# Tuning a nanobody against ApaG

The target is the Co2+/Mg2+ efflux protein ApaG from Flavobacteriales: MTTALNSGIIISVDSRYEEKFSNPIAKLYLFSYGIRIENKNEGAIQLISRYWKITDSNTHEREVKGEGVIGEKPIIKPGESYTYRSSCDFTTDMGKMSGYYVMKNLESGLNFNVEIPEFSLIVPYKLN

The starting nanobody, numbered sequentially along its chain: EVQLVESGGGLVQAGGSLRLSCVASGIIVSLRDMAWYRQPPGNERDWVATIVADDTTYADSVKGRFTVSRDNAKNTLYLQMNSLEPEDTATYYCWDENADIWGQGTLVTVSS

Modelled complex:
């Protein structure tokens, strides 16, 4: 689990190798990750968009940009949290992800970026 | 090249059922975050359901009536729609979140 605080937002990430959806012989590796977003600000915030930089172990990089997360633009009230799960497929058995969300403070109307802490995606048999 | 092709729409009476299909090429459906959206006539697209690995989530308006599933052998995503209501009338789209790719849609009309 990886956790960071940025702009009054706590982001926690946990990742999991999805063995039954993966096929190492075919170089197909699926990981899922859970994100918890806790709003420590005094005003409500809305998640507007996401940006991901995805790097596999052969140094290939790719980007994912999109509105919302899993089809939603959640509003997170002060002191509350929002949790979702998503996945990422790789052609190698390890990699990493980092990025940011664009958030809107609904009290001020201003947008701001919230960094997503870098986290590794490693198949369990590679861990000591 | 990634393509998503929806089918199974049509005219159905209120209380009826339909199953929509989304056949994918260029991706492996079981490895992707897939979703169904719908666009009612004259309105914006609304999220309907998402499937991530084994996890499914649904909009409140369709919970208990709609079920999303996959057939890995056919590389196909399904939306089973039961207890249809006139408010479910829309063009239904499947979506690959990872690639931000949409199908062309299939029209569902629910008559009273």
């Amino acid at each position: 689990m990886t956790t960071a605080l940025n702009s009054g937002i706590i982001i926690s990430v946990d990742s999991r190798y999805e063995e039954k959806f993966s096929n190492p012989i075919a170089k197909l590796y699926l990981f899922s990750y859970g994100i918890r977003i806790e709003n420590k600000n005094e005003g409500a915030i809305q998640l507007i968009s996401r940006y991901w930089k995805i790097t596999d172990s052969n140094t290939h990089e790719r980007e994912v940009k999109g509105e919302g997360v899993i089809g939603e633009k959640p509003i997170i009230k002060p002191g509350e949290s929002y949790t979702y799960r998503s996945s990422c497929d790789f052609t190698t058995d390890m990699g990493k992800m980092s990025g940011y969300y664009v958030m809107k403070n609904l009290e001020s109307g201003l947008n701001f970026n919230v960094e997503i802490p870098e986290f590794s995606l490693i198949v369990p048999y590679k861990l000591n | 090249e990634v393509q998503l092709v929806e089918s199974g729409g049509g005219l159905v009476q209120a209380g009826g059922s339909l199953r929509l299909s989304c056949v994918a090429s260029g991706i492996i459906v079981s490895l992707r975050d897939m979703a169904w959206y719908r666009q009612p006539p004259g309105n914006e697209r609304d999220w309907v359901a998402t499937i991530v690995a084994d996890d499914t989530t649904y909009a409140d308006s369709v919970k208990g009536r709609f079920t999303v599933s996959r057939d890995n052998a056919k590389n196909t995503l399904y939306l089973q729609m039961n207890s249809l209501e006139p408010e479910d009338t829309a063009t239904y789209y499947c979506w690959d979140e990872n690639a931000d790719i949409w199908g062309q849609g299939t029209l569902v009309t629910v008559s009273s």

Every structure and binding outcome here is computed, and nothing has been measured.

## Across the three binding loops

Which way does affinity move with S to R at position 30 in CDR1, together with D to Q at position 100 in CDR3?

Result: Upward; predicted affinity rises. R30 keeps serine's contact with target F21 and adds a hydrogen bond to its backbone. Q100 meets target G66 and hydrogen-bonds to the backbone of E67, where aspartate had no lasting contact. The gain comes despite binder R32 losing its salt bridge to target D89. Neither mutation can take sole credit, and both carry forward into the parent, the best design so far.

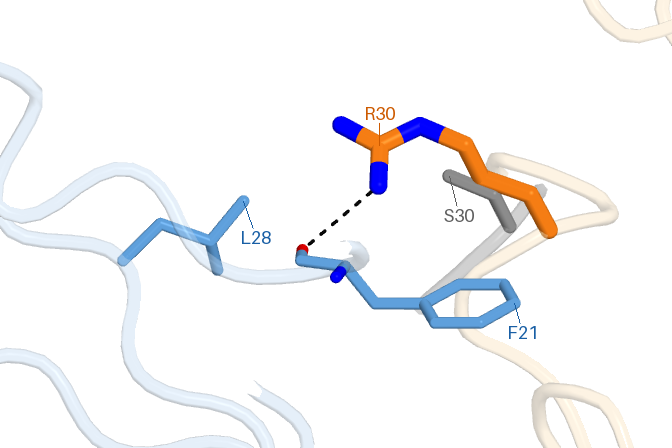
S to R at position 30 near target F21 and L28, with the old side chain gray, the new one orange and target residues blue. Throughout, dashed lines are the polar contacts of just the one model drawn; the text counts only contacts that most of the models share.

What happens to binding with D to K at position 54 in CDR2, plus Q to F at position 100?

Result: Predicted binding decreases sharply. In the parent, D54 touches target F21 and forms a salt bridge with K20, while Q100 bonds to the target backbone. Lysine would put like charges together, and phenylalanine has no side-chain hydrogen bonds to offer. Either could hurt, but the design cannot be placed reliably on the target, so its contacts are unknown.

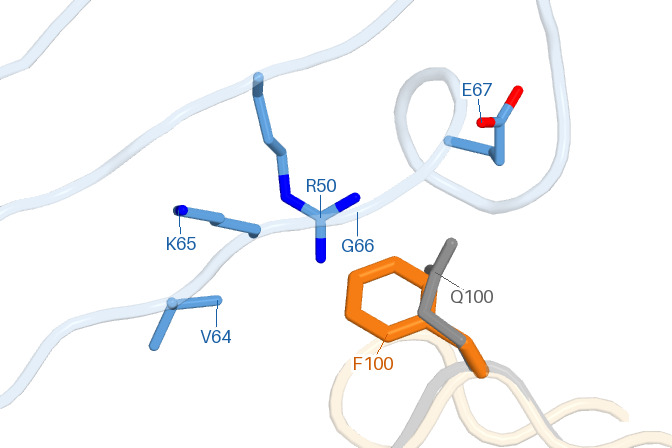
Q to F at position 100, laid onto the parent's pose near target R50 and V64 to E67.

Is the design with E to D at position 97 in CDR3 a worse binder than the parent?

Result: No, it is predicted to be better. Aspartate keeps the salt bridge to target R50 and the hydrogen bond and packing at I70, while giving up glutamate's contacts with V69 and G71. A shorter acid may hold the same charge pair with less flexibility to lose. D97 joins the parent.

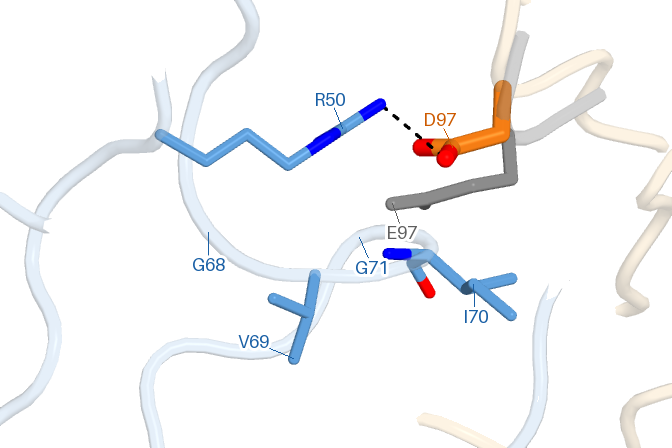
E to D at position 97, with target R50 and G68 to G71.

In which direction does A to V at position 53 in CDR2 shift affinity?

Result: Upward; affinity is expected to rise. Valine touches the same target residues as alanine, E18 and F21, and its extra methyl groups probably fill that space better. Elsewhere, binder I28 gains contact with target L28, and binder L31 and R32 engage target D89, the arginine through a salt bridge. Binder Y37 loosens its hold on target I70 and G71. V53 carries forward.

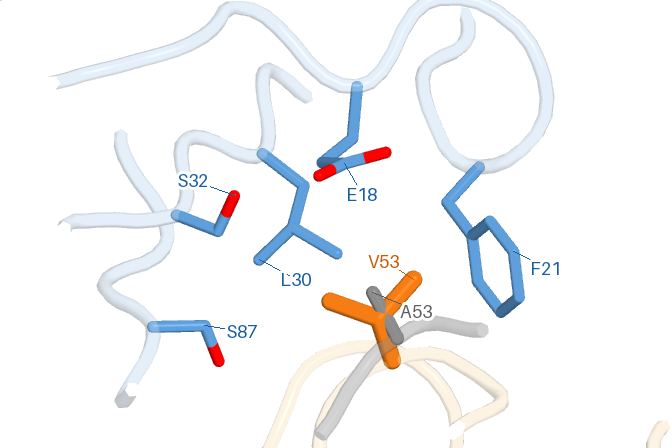
A to V at position 53, with target E18, F21, L30, S32 and S87.

## Opposite target D89 and along CDR3

What does R to Y at position 32 in CDR1 do to binding?

Result: Binding is predicted to fall a long way. Tyrosine rests against target L30 instead of pairing with D89, and the nanobody shifts. Binder R30 leaves target F21 to take over the D89 salt bridge, ending up near the like charge of target R62. The large ring seems to unsettle the whole loop.

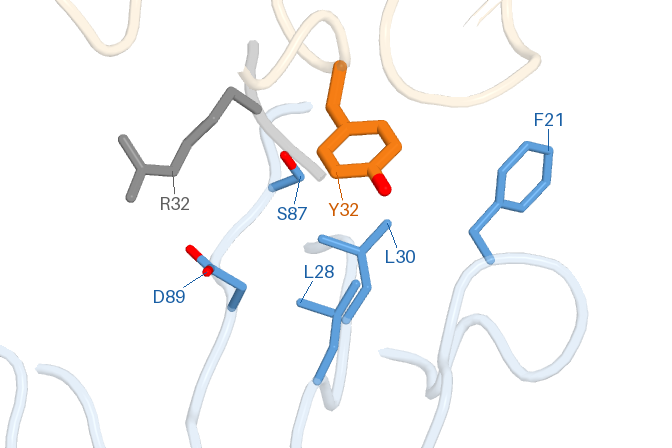
R to Y at position 32, with target F21, L28, L30, S87 and D89.

Does Q to V at position 100 make a worse binder than the parent?

Result: Yes, worse in the prediction. In the current parent, Q100 only grazes target R50 and the strand from V64 to E67. Valine sits more firmly against K65 and G66, so the contacts do not explain the loss. This polar patch may simply suit glutamine better than a branched hydrocarbon.

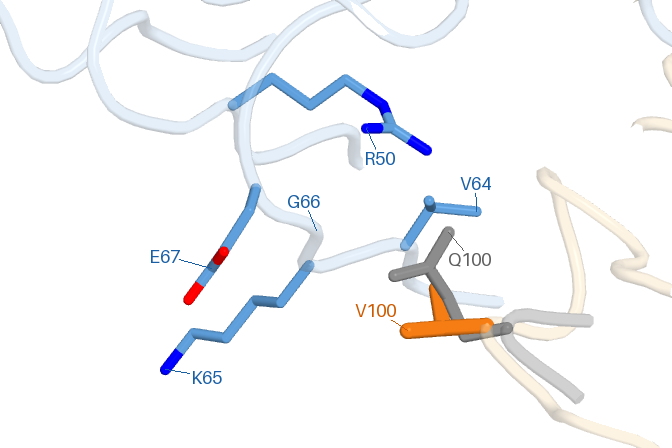
Q to V at position 100, with target R50 and V64 to E67.

Which way does R to H at position 32 move affinity?

Result: Neither way; predicted affinity is about the same. Histidine gives up the salt bridge and just brushes target S87 and D89. That bridge therefore looks dispensable, and its loss alone is unlikely to explain the tyrosine result. The parent keeps R32.

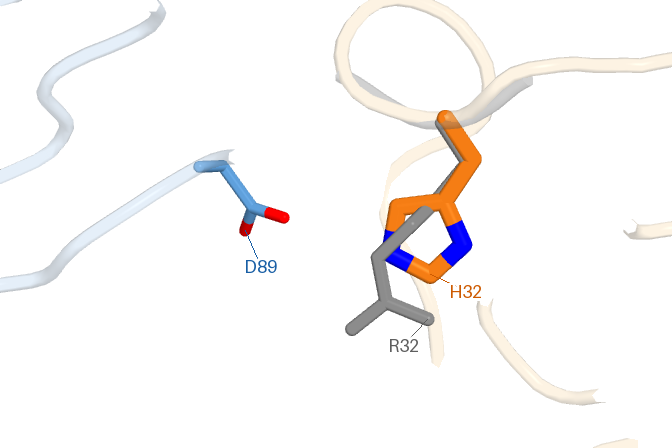
R to H at position 32, with target D89.

What happens to binding with R to Q at position 32 and D to E at position 97?

Result: Predicted binding drops steeply. Q32 makes only glancing contact with target D89, while E97 keeps the salt bridge to target R50 and adds contacts with I70. Binder I28 and L31 lose target L28 and D89, respectively. Returning to glutamate reverses an earlier gain, but the two mutations' shares of the loss cannot be separated.

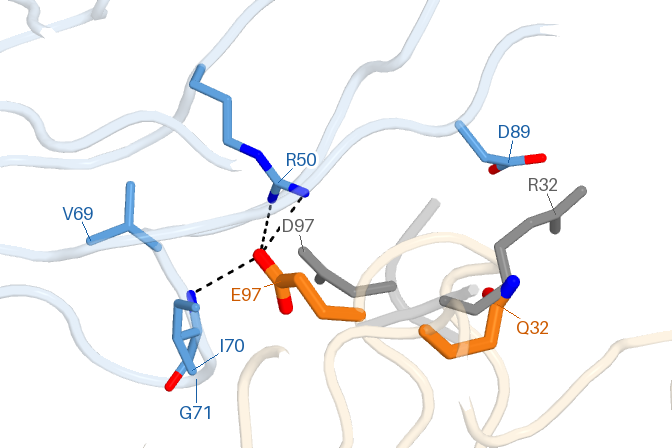
R to Q at position 32 and D to E at position 97, with target R50, V69 to G71 and D89.

## From target F21 across the strands

Is the design with R to Y at position 30 a weaker binder than the parent?

Result: Yes, it is modelled as weaker. Tyrosine still lies against target F21, but arginine's hydrogen bond to that backbone is gone, as is the positive charge. An aromatic ring beside another aromatic ring brings no automatic benefit.

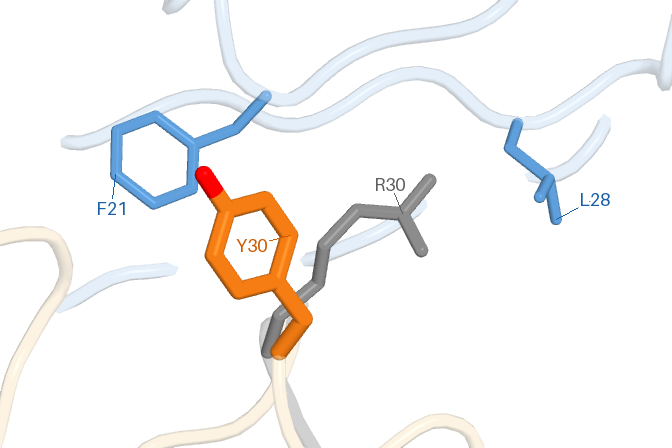
R to Y at position 30, with target F21 and L28.

In which direction does V to Q at position 52 in CDR2 shift affinity?

Result: Downward; predicted affinity falls heavily. V52 nestles against target S86 on a strand, and with glutamine no dependable binding arrangement emerges. A longer, polar side chain plausibly fits poorly in a space that suits compact valine.

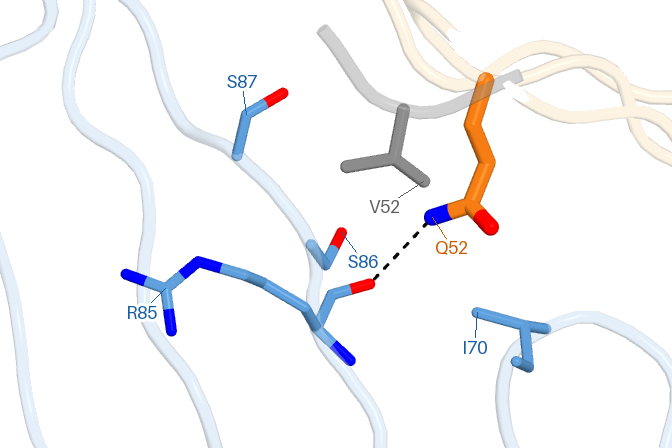
V to Q at position 52, with target I70 and R85 to S87.

How does binding respond to D to Y at position 97?

Result: Binding is expected to decrease. Y97 touches target I70 and hydrogen-bonds to the backbone of G71, and its own backbone bonds to target R50. The salt bridge to R50 disappears, though, and the new contacts apparently do not make up for the missing negative charge.

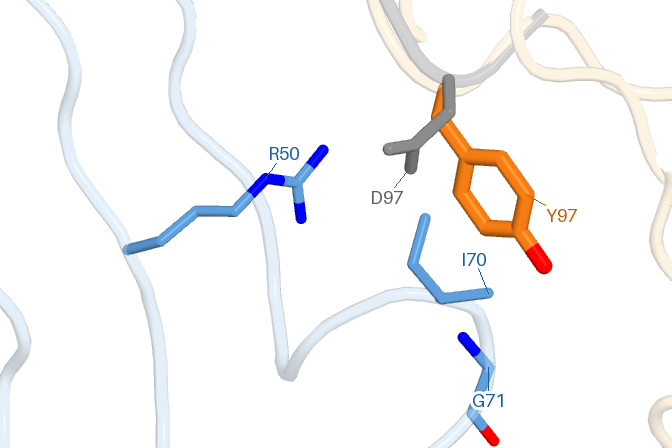
D to Y at position 97, with target R50, I70 and G71.

Does R to K at position 30 bind worse than the parent?

Result: No, the two are predicted to be comparable. Like tyrosine, lysine touches target F21 without the backbone hydrogen bond, yet it holds its ground. This suggests that a long, flexible, positive side chain matters more than that bond. R30 stays in the parent.

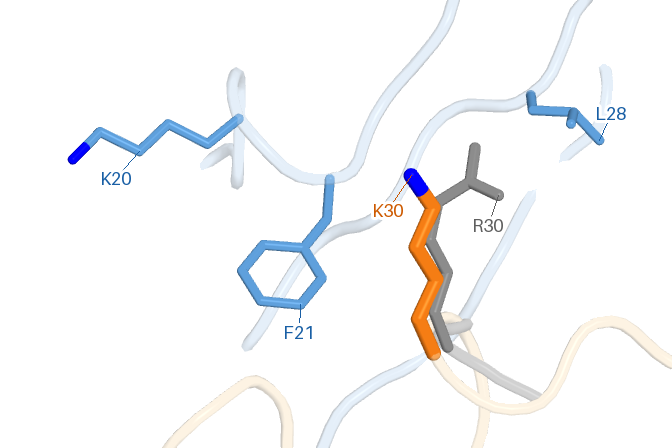
R to K at position 30, with target K20, F21 and L28.

Where does affinity go with D to M at position 54 and Q to E at position 100?

Result: Downward; a large drop is predicted. Methionine removes the acid that rests on target F21, and glutamate adds a negative charge near target E67, though R50 and K65 are close too. The modelled complex is too uncertain to show new contacts, and neither mutation can be singled out.

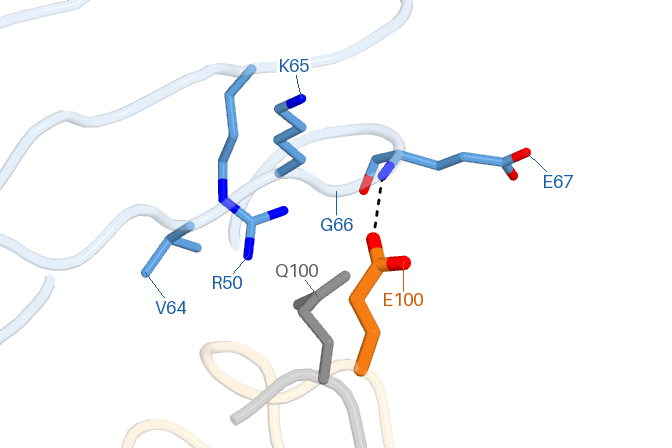
Q to E at position 100, with target R50 and V64 to E67.

## The target's hydrophobic patch and the CDR3 edge

What happens to binding with L to Y at position 31 in CDR1?

Result: Predicted binding decreases. L31 lies against target L28, L30 and D89. Tyrosine keeps the leucine contacts and adds a hydrogen bond to the backbone of target F21, but loses D89. Binder I28 and R32 also lose their partners, suggesting that the larger ring nudges its neighbors out of place.

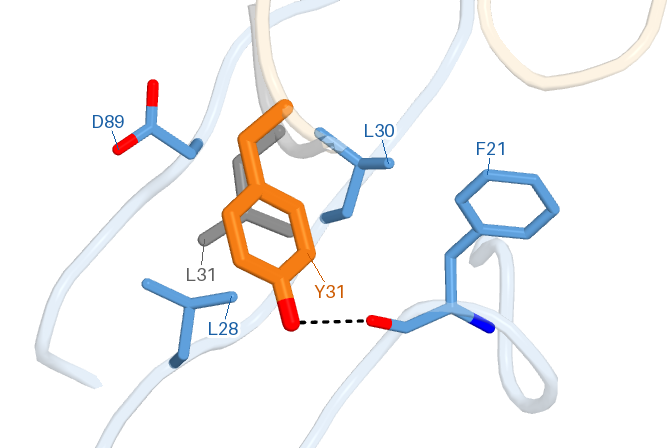
L to Y at position 31, with target F21, L28, L30 and D89.

Is the design with I to N at position 28 in CDR1 worse at binding than the parent?

Result: Yes, far worse by prediction. Isoleucine makes a hydrophobic contact with target L28, whereas polar asparagine finds no lasting partner. Binder R30 also loses its hydrogen bond to target F21, and binder L31 and R32 let go of target D89. I28 may help brace the rest of CDR1.

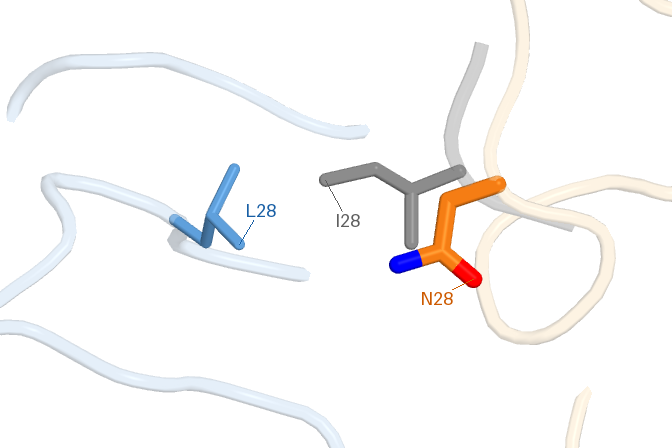
I to N at position 28, with target L28.

Which way does affinity shift with L to I at position 31 and R to M at position 32?

Result: Downward; predicted affinity drops greatly. I31 has no persistent contact with the target, and M32 trades the D89 salt bridge for contact with target F21. Binder R30 swings from F21 to D89, much as it does with tyrosine at 32. The loop seems to rearrange, though either mutation could be responsible.

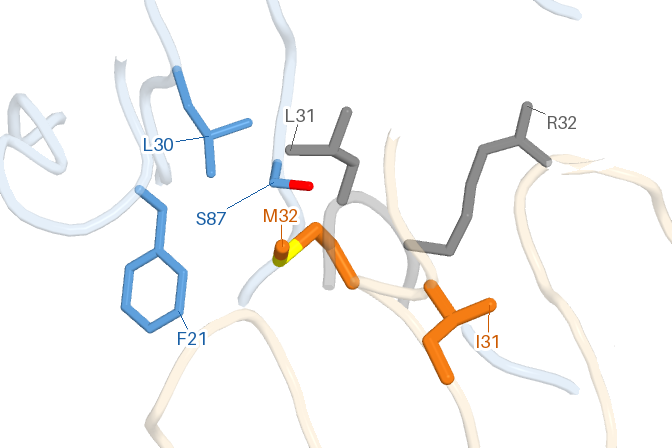
L to I at position 31 and R to M at position 32, with the old binder laid onto the new pose near target F21, L30 and S87.

What does Q to N at position 100 do to binding?

Result: Binding decreases in the prediction. Asparagine replaces glutamine's light contacts with a hydrogen bond to the backbone of target K65. As with valine, firmer contact accompanies a poorer outcome, leaving the cause unclear. Both replacements are shorter than glutamine, so reach may matter.

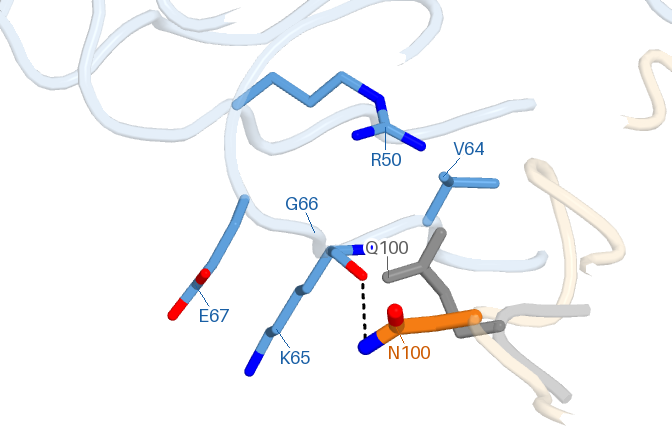
Q to N at position 100, with target R50 and V64 to E67.

Does D to R at position 54 make a worse binder than the parent?

Result: Yes, it is predicted to be worse. Both side chains touch target F21, so the contacts offer no explanation. Charge might: target K20 is nearby and pairs with D54 in earlier designs, and arginine would repel it.

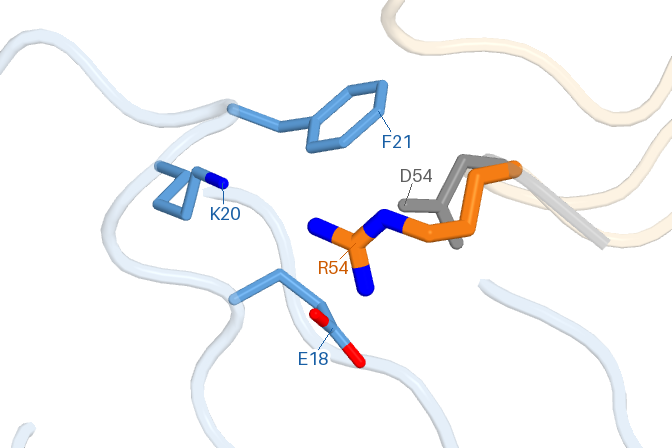
D to R at position 54, with target E18, K20 and F21.

In which direction do L to V at position 31 and R to P at position 32 move affinity?

Result: Downward; affinity likely drops in this model. The shorter V31 reaches only target L30, and P32 has no lasting target contact. Binder I28 and R30 lose target L28 and F21, respectively. Reduced reach and proline's rigid backbone could each contribute.

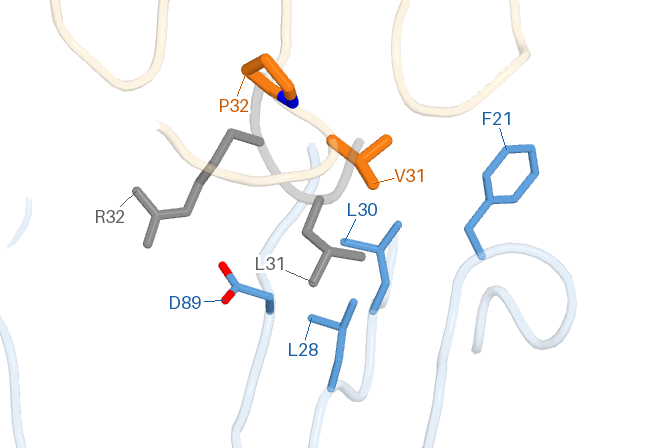
L to V at position 31 and R to P at position 32, with target F21, L28, L30 and D89.

## The whole interface

The best design carries S to R at position 30, A to V at 53, E to D at 97 and D to Q at 100. It is predicted to bind far better than the starting nanobody, with a confidently modelled interface.

Its sequence is: EVQLVESGGGLVQAGGSLRLSCVASGIIVRLRDMAWYRQPPGNERDWVATIVVDDTTYADSVKGRFTVSRDNAKNTLYLQMNSLEPEDTATYYCWDDNAQIWGQGTLVTVSS

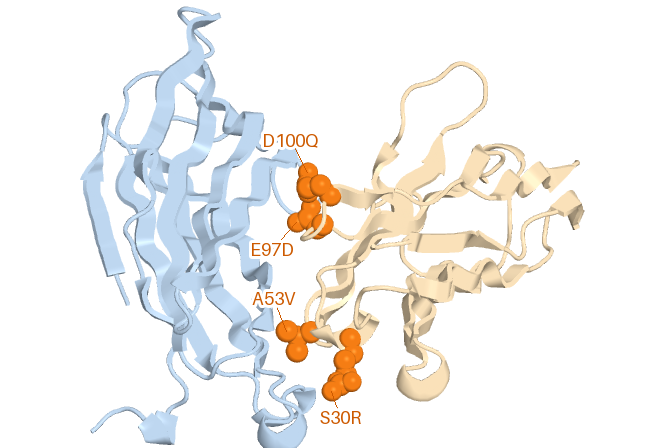
The final complex, with the target pale blue, the binder pale orange and side chains that differ from the start as orange spheres.

The predictions favor a CDR1 fitted to the target's hydrophobic F21, L28 and L30. That means isoleucine at binder position 28, leucine at 31, and arginine or lysine at 30. Position 32 accepts arginine or histidine opposite target D89. Polar asparagine at 28 and tyrosine at 30, 31 or 32 are best avoided.

In CDR2, they favor compact valines at 52, against target S86, and at 53, against target E18 and F21. Glutamine at 52 fares very poorly, and aspartate is preferred to arginine at 54. Binder D33 hydrogen-bonds to target S86 and S87, while binder W47 and T50 touch target G71 and I70, but these positions remain untested.

In CDR3, the predictions favor a short acid at 97 to pair with target R50, and glutamine over valine or asparagine at 100. Throughout, they give little reason to chase an extra contact, especially one that costs CDR1 its seat on the hydrophobic patch.